# Fitting a helical minibinder to CbpM

How does a small protein cover a greasy surface that has charges all around it? That was the problem posed by this site on the chaperone modulatory protein CbpM, from Alphaproteobacteria. Its helices presented leucine, valine and methionine side chains, with acidic and basic residues close by. Burying hydrocarbon generally pays, but taking water away from a polar group is costly unless a new partner is supplied.

All structures and binding outcomes described here were computed, not measured.

The target sequence: MMRVDEIVEQIETLQRSDLDAWISEALISPQEDAGTLFFSEMECARIRLICTLHYELEIDAETVPVVLSLVDQLHQTRQRLLKLTAAVAAQDKAVQAAILAAIDLGDGIDEKS

The starting binder, 71 residues long: EEEEEEEEFIEAFPEQFSILKKVIKLIMAAKGDKEDEEEREEKFERFGKDFEEYYLAYIREERERRRRRRQ

Predicted complex (target, then binder):
């Protein structure tokens, strides 16, 4: 957990006005504890990513949310795929082979619904 | 160990990751920036690092949330 004031000091490019705007736009969400605003480790990593997009890559404020939405969707899909892969890896080799064969034949599975 | 799993995942998910990089490059090109190609590559390397760190932090937080619910 990091205070809002601390992250502005740690990230040299970060302007406080931009951070406040991202909070108001719900791009990042601080947590409140005992009247003080904090960012989790995940939110701090998200803020660093936004800073690279906006200040380093010079992506404008209207476009940053679109890129963030794509990043979030990729991360969620990545996690789901890893969980599925681990579940498959826990199966017998015969079951694994059947699943892999079905994937090769399954180009038309969505079409059959 | 975790890095090996991430490399396998990236290889299993290469189109979406590559598309994201292409979209960002198109956005930058539309602004008409005249940056040195070496500087551009350094900025994309930083983006890639931030992208992966955000994913790892996301995974840790989800794992912690699941542990709290079971208590």
């Amino acid at each position: 957990m990091m205070r809002v004031d601390e992250i502005v000091e740690q990230i040299e490019t970060l302007q406080r006005s931009d951070l406040d705007a991202w909070i108001s736009e719900a791009l990042i969400s601080p947590q409140e504890d005992a009247g003080t605003l904090f960012f989790s480790e995940m939110e701090c990593a998200r803020i660093r990513l936004i800073c690279t997009l906006h200040y380093e890559l010079e992506i404008d404020a209207e476009t940053v949310p679109v890129v963030l939405s794509l990043v979030d969707q990729l991360h969620q899909t990545r996690q789901r795929l890893l969980k599925l892969t681990a579940a498959v890896a826990a199966q017998d080799k015969a079951v694994q082979a059947a699943i892999l064969a079905a994937i090769d034949l399954g180009d038309g599975i969505d079409e059959k619904s | 160990e975790e890095e090996e799993e991430e490399e396998e995942f990236i290889e299993a998910f290469p189109e979406q990751f590559s598309i994201l990089k292409k979209v960002i490059k198109l956005i930058m090109a539309a602004k008409g920036d005249k940056e040195d190609e070496e500087e551009r590559e350094e900025k994309f390397e930083r983006f890639g690092k931030d992208f992966e760190e955000y994913y790892l932090a996301y995974i840790r937080e989800e794992r912690e949330r699941r542990r709290r619910r079971r208590q």

A script chose the mutations, always in the binder. Each variant was built on the best design so far, the baseline, and replaced it only if favored by the calculation. Otherwise its mutations were dropped.

## The faces of helices 2 and 3

The first variant put leucine in place of Phe9 in a loop, tyrosine in place of Lys31 on helix 2, and tryptophan in place of Asp50 on helix 3. The calculation strongly disfavored it. Phe9 had touched the target's Leu81, Lys31 had hydrogen-bonded to the target backbone at Glu58, and Asp50 had rested against target Leu49 while bonding to Thr52. The variant could not be placed reliably on the target, leaving no new contacts to interpret. A bulky indole may have been too much for position 50, but any of the mutations could have been responsible.

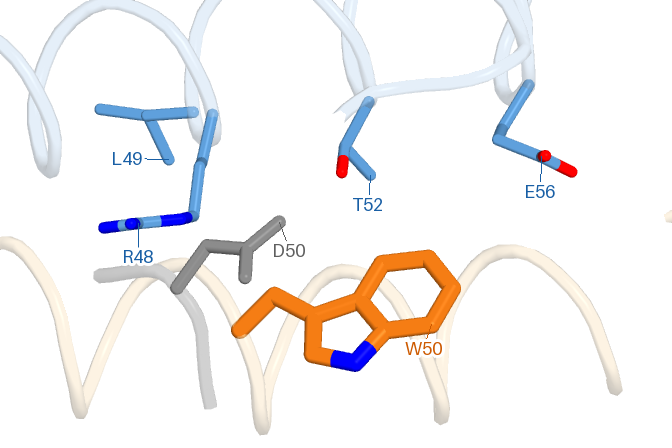
Tryptophan in place of Asp50, with the variant laid onto the earlier pose, the old side chain gray, the new one orange, and target Arg48, Leu49, Thr52 and Glu56 blue. In every panel, a dashed line is a polar contact in that particular model; the text goes by what most predictions agree on, which may be fewer bonds.

Glycine in place of Ala57, farther along helix 3, was disfavored. The alanine had nestled against the target's Glu41 and Met42, whereas glycine kept no lasting contact. Nearby, binder Tyr58 lost its hydrogen bond to target Gln79, and binder Arg60 its salt bridge to target Glu41. Even a methyl group can matter, and this one probably both filled space and steadied the helix.

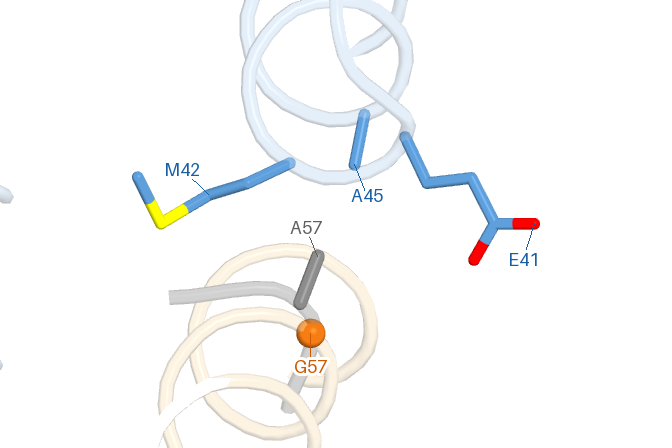
Glycine in place of Ala57, beside target Glu41, Met42 and Ala45.

Next came tryptophan in place of Phe47, glutamine in place of Phe51 and tryptophan in place of Tyr55, all on helix 3, a combination the calculation disfavored. Trp47 kept the old contacts with target Leu49, Leu53 and Leu57, bonded to the Leu49 backbone, and reached Thr52, Val67 and Val71. But Gln51 gave up the target's Val71, Leu74 and His75 for Leu49, and Trp55 retained His75 while losing Arg78, Gln79 and Leu82. Wider contact at one position apparently could not repay the losses along the helix.

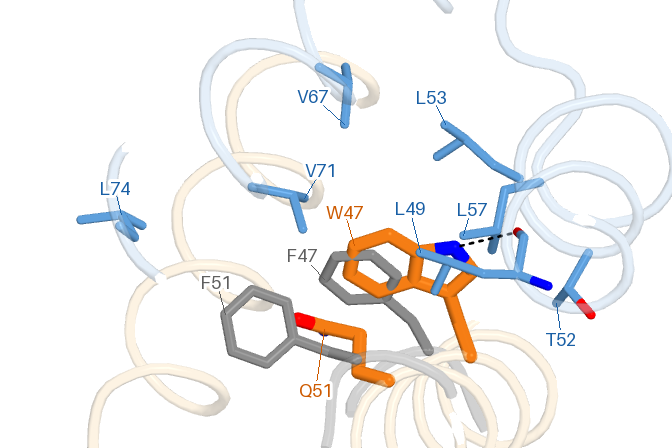
Tryptophan in place of Phe47 and glutamine in place of Phe51, among target Leu49, Leu53, Leu57, Val71 and Leu74.

On helix 2, the calculation disfavored phenylalanine in place of Gln16. Glutamine had touched target Leu74, and the ring extended this to His75 and Arg78. Its neighbors shifted, however: binder Leu20 left target Leu70 and Leu74 for Val71, and binder Met28 came away from target Leu57. The larger side chain seems to have made room for itself at the expense of the rest of its helix.

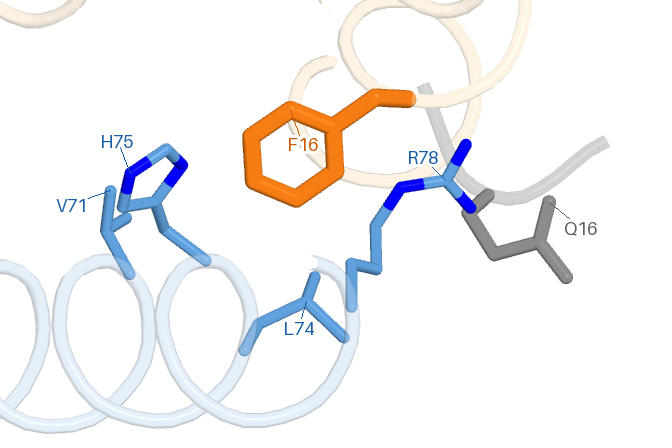
Phenylalanine in place of Gln16, with the old binder laid onto the new pose, near target Val71, Leu74, His75 and Arg78.

A variant with glutamine in place of Glu5 on helix 1, plus lysine in place of Tyr55 and phenylalanine in place of Tyr58 on helix 3, was disfavored. Position 5 had no stable contact before or after. Lys55 still touched target His75 but brought a positive charge near Arg78, whose salt bridge with binder Glu52 disappeared. Phe58 stayed against target Met42 and Gln79, without the hydroxyl needed to bond to the latter. Repulsion and lost polar pairing were both plausible costs.

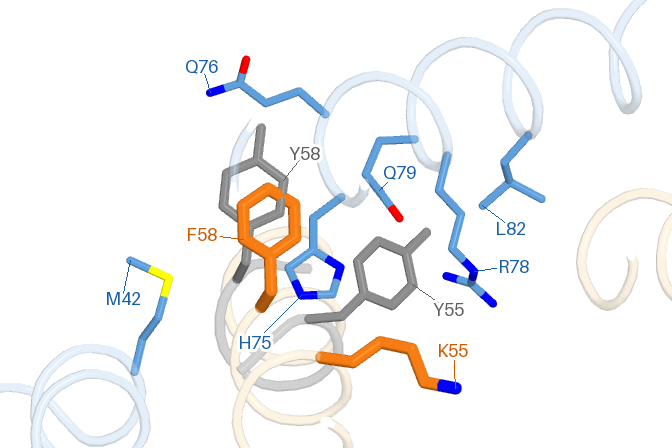
Phenylalanine in place of Tyr58 and lysine in place of Tyr55, facing target Met42, His75, Arg78 and Gln79.

## The target's acidic loop and the adjoining helices

Glutamine in place of Asp33, in the loop between binder helices 2 and 3, was favored by the calculation and entered the baseline. The aspartate had sat near the target's Glu58, negative against negative. Glutamine removed that charge and hydrogen-bonded to the backbone of the same residue. Binder Lys31, meanwhile, exchanged its own bond to that backbone for a salt bridge with target Asp60. A neutral amide likely suited this acidic loop because it could donate a hydrogen bond without being repelled.

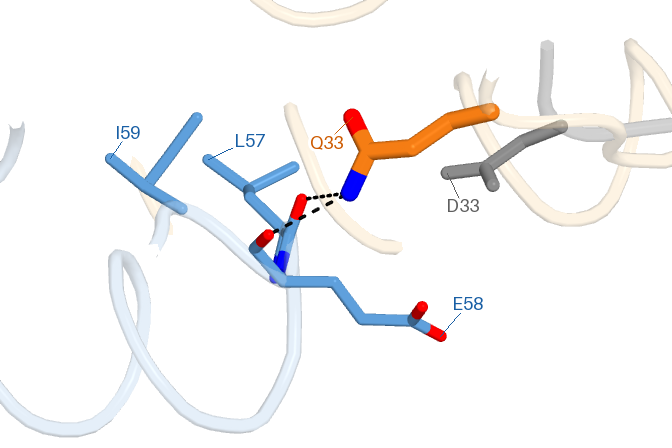
Glutamine in place of Asp33, next to target Leu57, Glu58 and Ile59.

Threonine in place of the new Gln33, together with lysine in place of Phe51 and tyrosine in place of Glu62 on helix 3, was heavily disfavored. In the baseline, Gln33 had held the target's loop, Phe51 had covered target Val71, Leu74 and His75, and Glu62 had paired with target Lys83. No dependable bound arrangement emerged for the variant. Forcing a charged lysine onto a largely nonpolar patch was a reasonable suspect, though it was not tested alone.

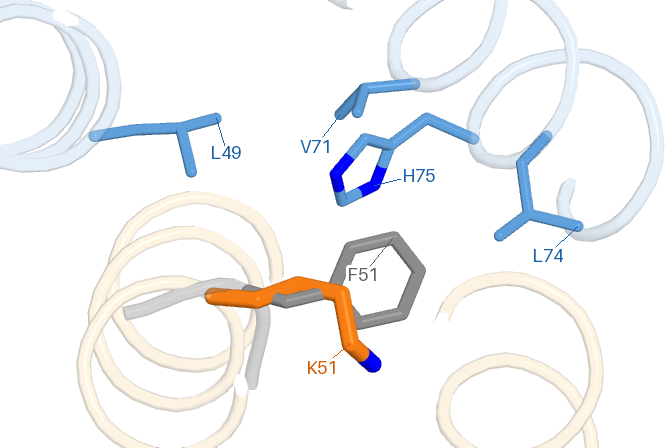
Lysine in place of Phe51, with target Leu49, Val71, Leu74 and His75.

The calculation was about indifferent to phenylalanine in place of Tyr54 on helix 3, so the baseline kept its tyrosine. Removing the hydroxyl ended the hydrogen bonds to target Arg46 and Asp72. The ring also lost touch with the target's Val71 and His75, but remained against Met42, Ala45, Arg46 and Leu49. Hydrogen bonds at an interface often just replace bonds to water, which may be why these seemed dispensable.

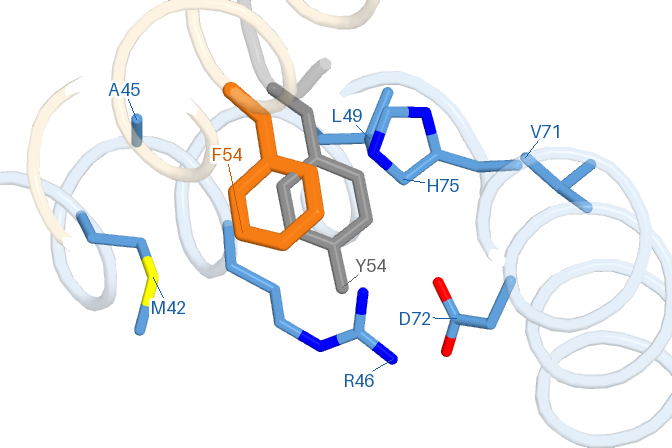
Phenylalanine in place of Tyr54, among target Met42, Ala45, Arg46, Leu49 and Asp72.

With methionine in place of loop residue Glu8, arginine in place of Tyr54 and aspartate in place of Glu62, the design was disfavored by a wide margin. Glu8 had only grazed target Arg78, while Tyr54 had spanned a broad patch and Glu62 had formed a salt bridge with target Lys83. The modelled complex was too uncertain to read. One possible explanation was that Arg54 traded a well-seated ring for a positive charge beside the target's Arg46.

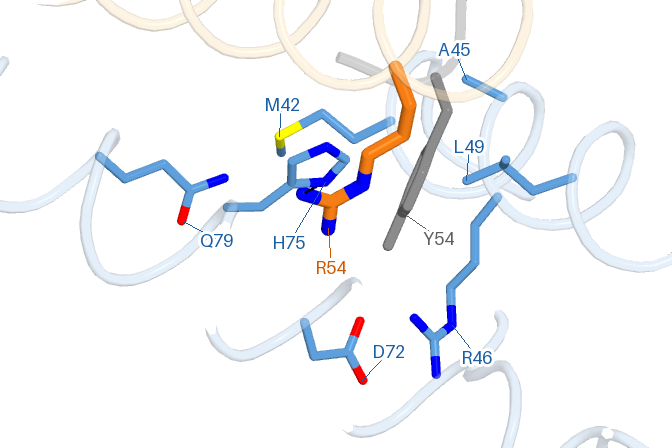
Arginine in place of Tyr54, with target Met42, Arg46, Leu49, Asp72 and His75.

Leucine in place of Phe47 on helix 3 was favored and carried forward. The smaller side chain let go of target Leu49 but kept Thr52, Leu53 and Leu57. Along helix 2, binder Gln16, Ile19 and Val23 gained contacts with target Arg78, Leu74 and Leu70, respectively, although some others lapsed, including the backbone bond from binder Gln33. Less bulk at position 47 may have let the helices settle differently against the target, a reading consistent with the earlier variant that carried tryptophan there.

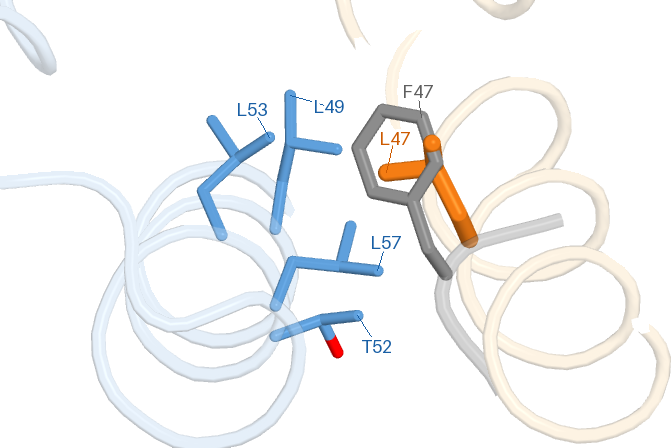
Leucine in place of Phe47, beside target Leu49, Thr52, Leu53 and Leu57.

## The aromatic stretch of helix 3

Leucine in place of Ala57 was neither favored nor disfavored. It touched the target's Glu41 and Met42, just as alanine had. Binder Tyr55 gained a hydrogen bond to target Asp72, while helix 2 lost contacts with target Val67, Leu70 and Leu74. Taken with the glycine result, this suggested that a methyl group already supplied what the position needed.

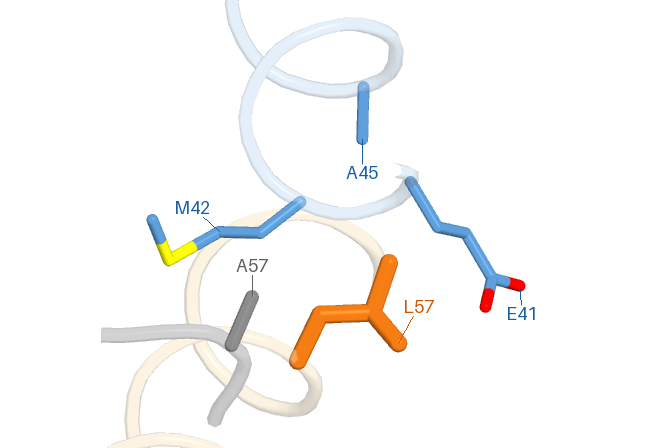
Leucine in place of Ala57, near target Glu41, Met42 and Ala45.

Isoleucine in place of the binder's Arg46, tyrosine in place of Phe51 and glutamate in place of Tyr55 came together on helix 3, and the calculation disfavored them. Ile46 settled against target Thr52, which the arginine had only brushed. Tyr51 kept the target's Val71 and His75 but lost Leu74 and the hydrogen bond to His75. Glu55, replacing a ring that lay against target His75 and Arg78, still touched His75, formed a salt bridge to Arg78 and bonded to Gln79, while binder Tyr58 lost its bond there. The attractive new charge pair apparently did not offset the disturbed aromatic packing.

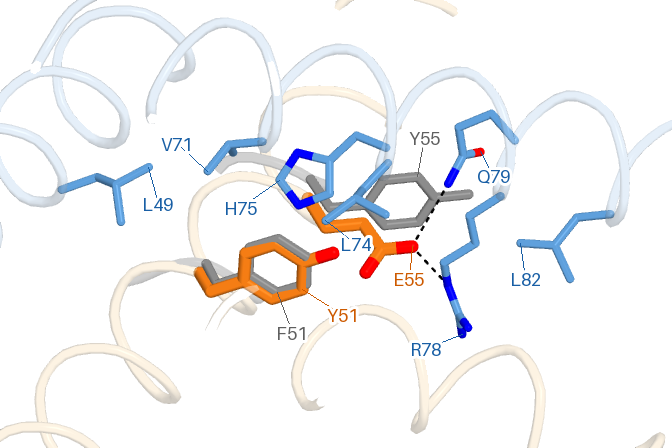
Tyrosine in place of Phe51 and glutamate in place of Tyr55, facing target Val71, Leu74, His75, Arg78 and Gln79.

The next variant, with tryptophan in place of Glu5, arginine in place of Tyr55 and tyrosine in place of Ala57, was disfavored. Where Glu5 had skimmed target Leu82, Trp5 reached Val88 and Leu100, and Tyr57 kept the alanine's partners. Arg55, like the lysine before it, touched target His75 and set a positive charge near Arg78. Binder Tyr58 again lost its bond to target Gln79. The parallel pointed toward repulsion at position 55, although other mutations accompanied it each time.

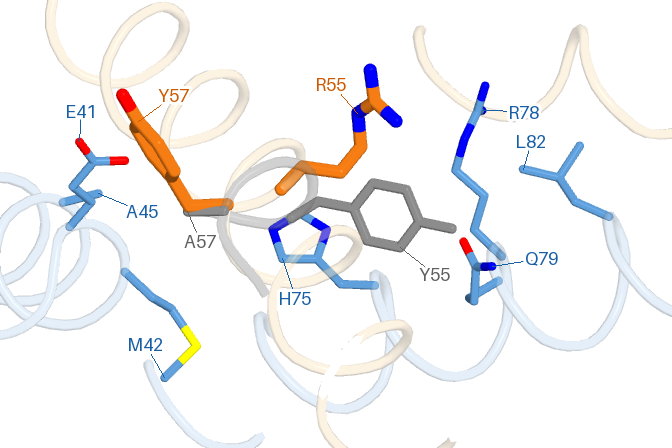
Arginine in place of Tyr55 and tyrosine in place of Ala57, with target Glu41, Met42, His75 and Arg78.

Phenylalanine in place of Tyr54 was then tried on the baseline containing Leu47, and the calculation showed no real preference. The hydrogen bonds to target Arg46 and Asp72 went, while the ring kept all its neighbors, including target Val71 and His75. Tyrosine stayed in the baseline, but this cleaner comparison supported the idea that its ring did the work.

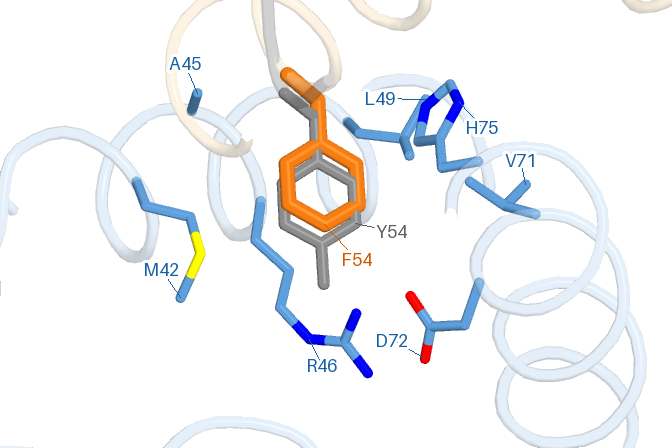
Phenylalanine in place of Tyr54, surrounded by target Met42, Arg46, Val71, Asp72 and His75.

## The flanks of the hydrophobic patch

Alanine in place of Gln16 and glutamine in place of Lys31 on helix 2, combined with phenylalanine in place of Tyr54, were favored, and all three joined the baseline. Ala16 maintained the contact with target Arg78 using a smaller side chain. Gln31 gave up the salt bridge to target Asp60 but hydrogen-bonded to the backbone at Glu58 and Asp60. Phe54 preserved the ring's contacts without the hydroxyl's bonds. Elsewhere, binder Phe13 gained target Leu74 and Thr77, and binder Ile27 gained target Ile59. Since Phe54 alone had changed little, the benefit probably involved one or both helix 2 mutations, which no variant separated.

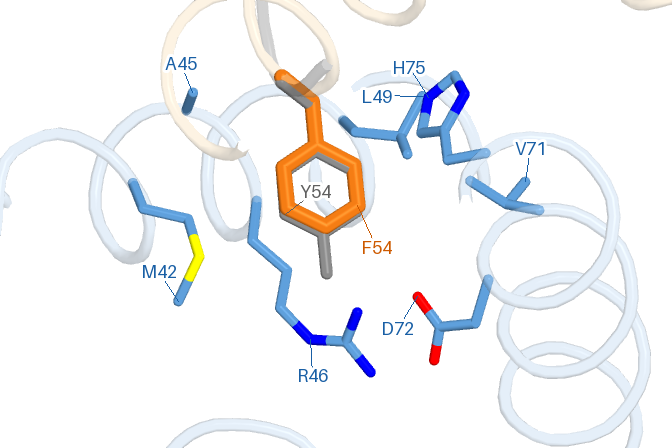
Phenylalanine in place of Tyr54, against target Met42, Ala45, Arg46, Leu49, Val71 and His75.

Glycine in place of loop residue Ala12, proline in place of Ser18 on helix 2 and alanine in place of Asp50 on helix 3 came out about level with the baseline and were not kept. Ala12 had leaned on target Leu81 and Leu82, whereas glycine scarcely reached Leu81. Position 18 had no persistent contact in either form. Ala50 stayed against target Leu49 without the hydrogen bond to Thr52, so that bond appeared nonessential. The contacts did not explain why proline, usually disruptive in a helix, was tolerated.

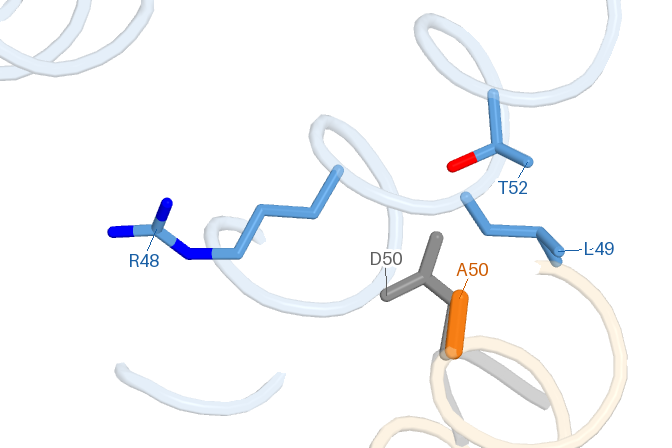
Alanine in place of Asp50, beside target Arg48, Leu49 and Thr52.

Alanine in place of the binder's Ile59 on helix 3 made little difference to the calculation, and the baseline stood. The isoleucine had made only glancing contact with target Leu82, and alanine made none that lasted. There was presumably little to lose at this edge.

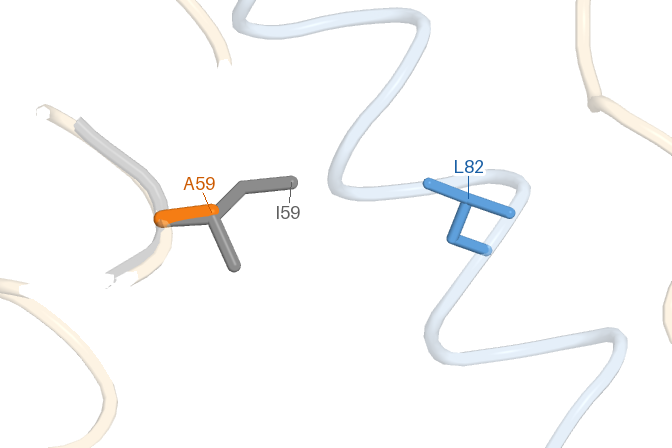
Alanine in place of binder Ile59, near target Leu82.

## The whole interface

The best design carried alanine in place of Gln16, glutamine in place of both Lys31 and Asp33, leucine in place of Phe47 and phenylalanine in place of Tyr54. It was strongly favored over the start, and its interface was predicted with confidence.

Its sequence: EEEEEEEEFIEAFPEAFSILKKVIKLIMAAQGQKEDEEEREEKFERLGKDFEEFYLAYIREERERRRRRRQ

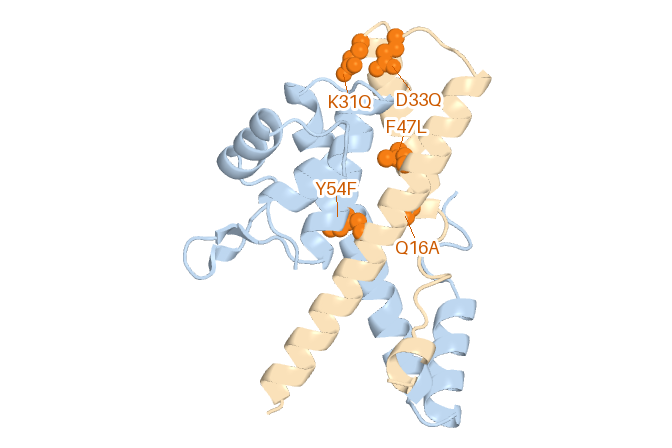
The whole final complex, with the target pale blue, the binder pale orange and the side chains that differ from the start as orange spheres.

So what did this target want from a binder? The predictions favored a nonpolar center of carefully judged size. Binder Leu47 sat against target Leu53 and Leu57, binder Phe51 covered target Val71, Leu74 and His75, and either phenylalanine or tyrosine served at position 54. Binder Phe13 and the aliphatic residues at 19, 20, 23, 24 and 27 extended that surface. Farther along helix 3, the favored designs kept tyrosines at 55 and 58, along with the salt bridge from binder Glu52 to target Arg78, and alanine sufficed at 57. At the target's acidic loop, the predictions favored neutral amides that could bond to the backbone, clearly at binder position 33 and more tentatively at 31.

Single mutations argued for avoiding aspartate at 33, glycine at 57 and phenylalanine at 16 or 47. Combined mutations, with less certainty, warned against tryptophan at 50, polar replacements for Phe51, and positive charge at 54 or 55, next to the target's arginines. Overall, the predictions favored side chains that fitted their own spot while leaving both binder helices seated against the target.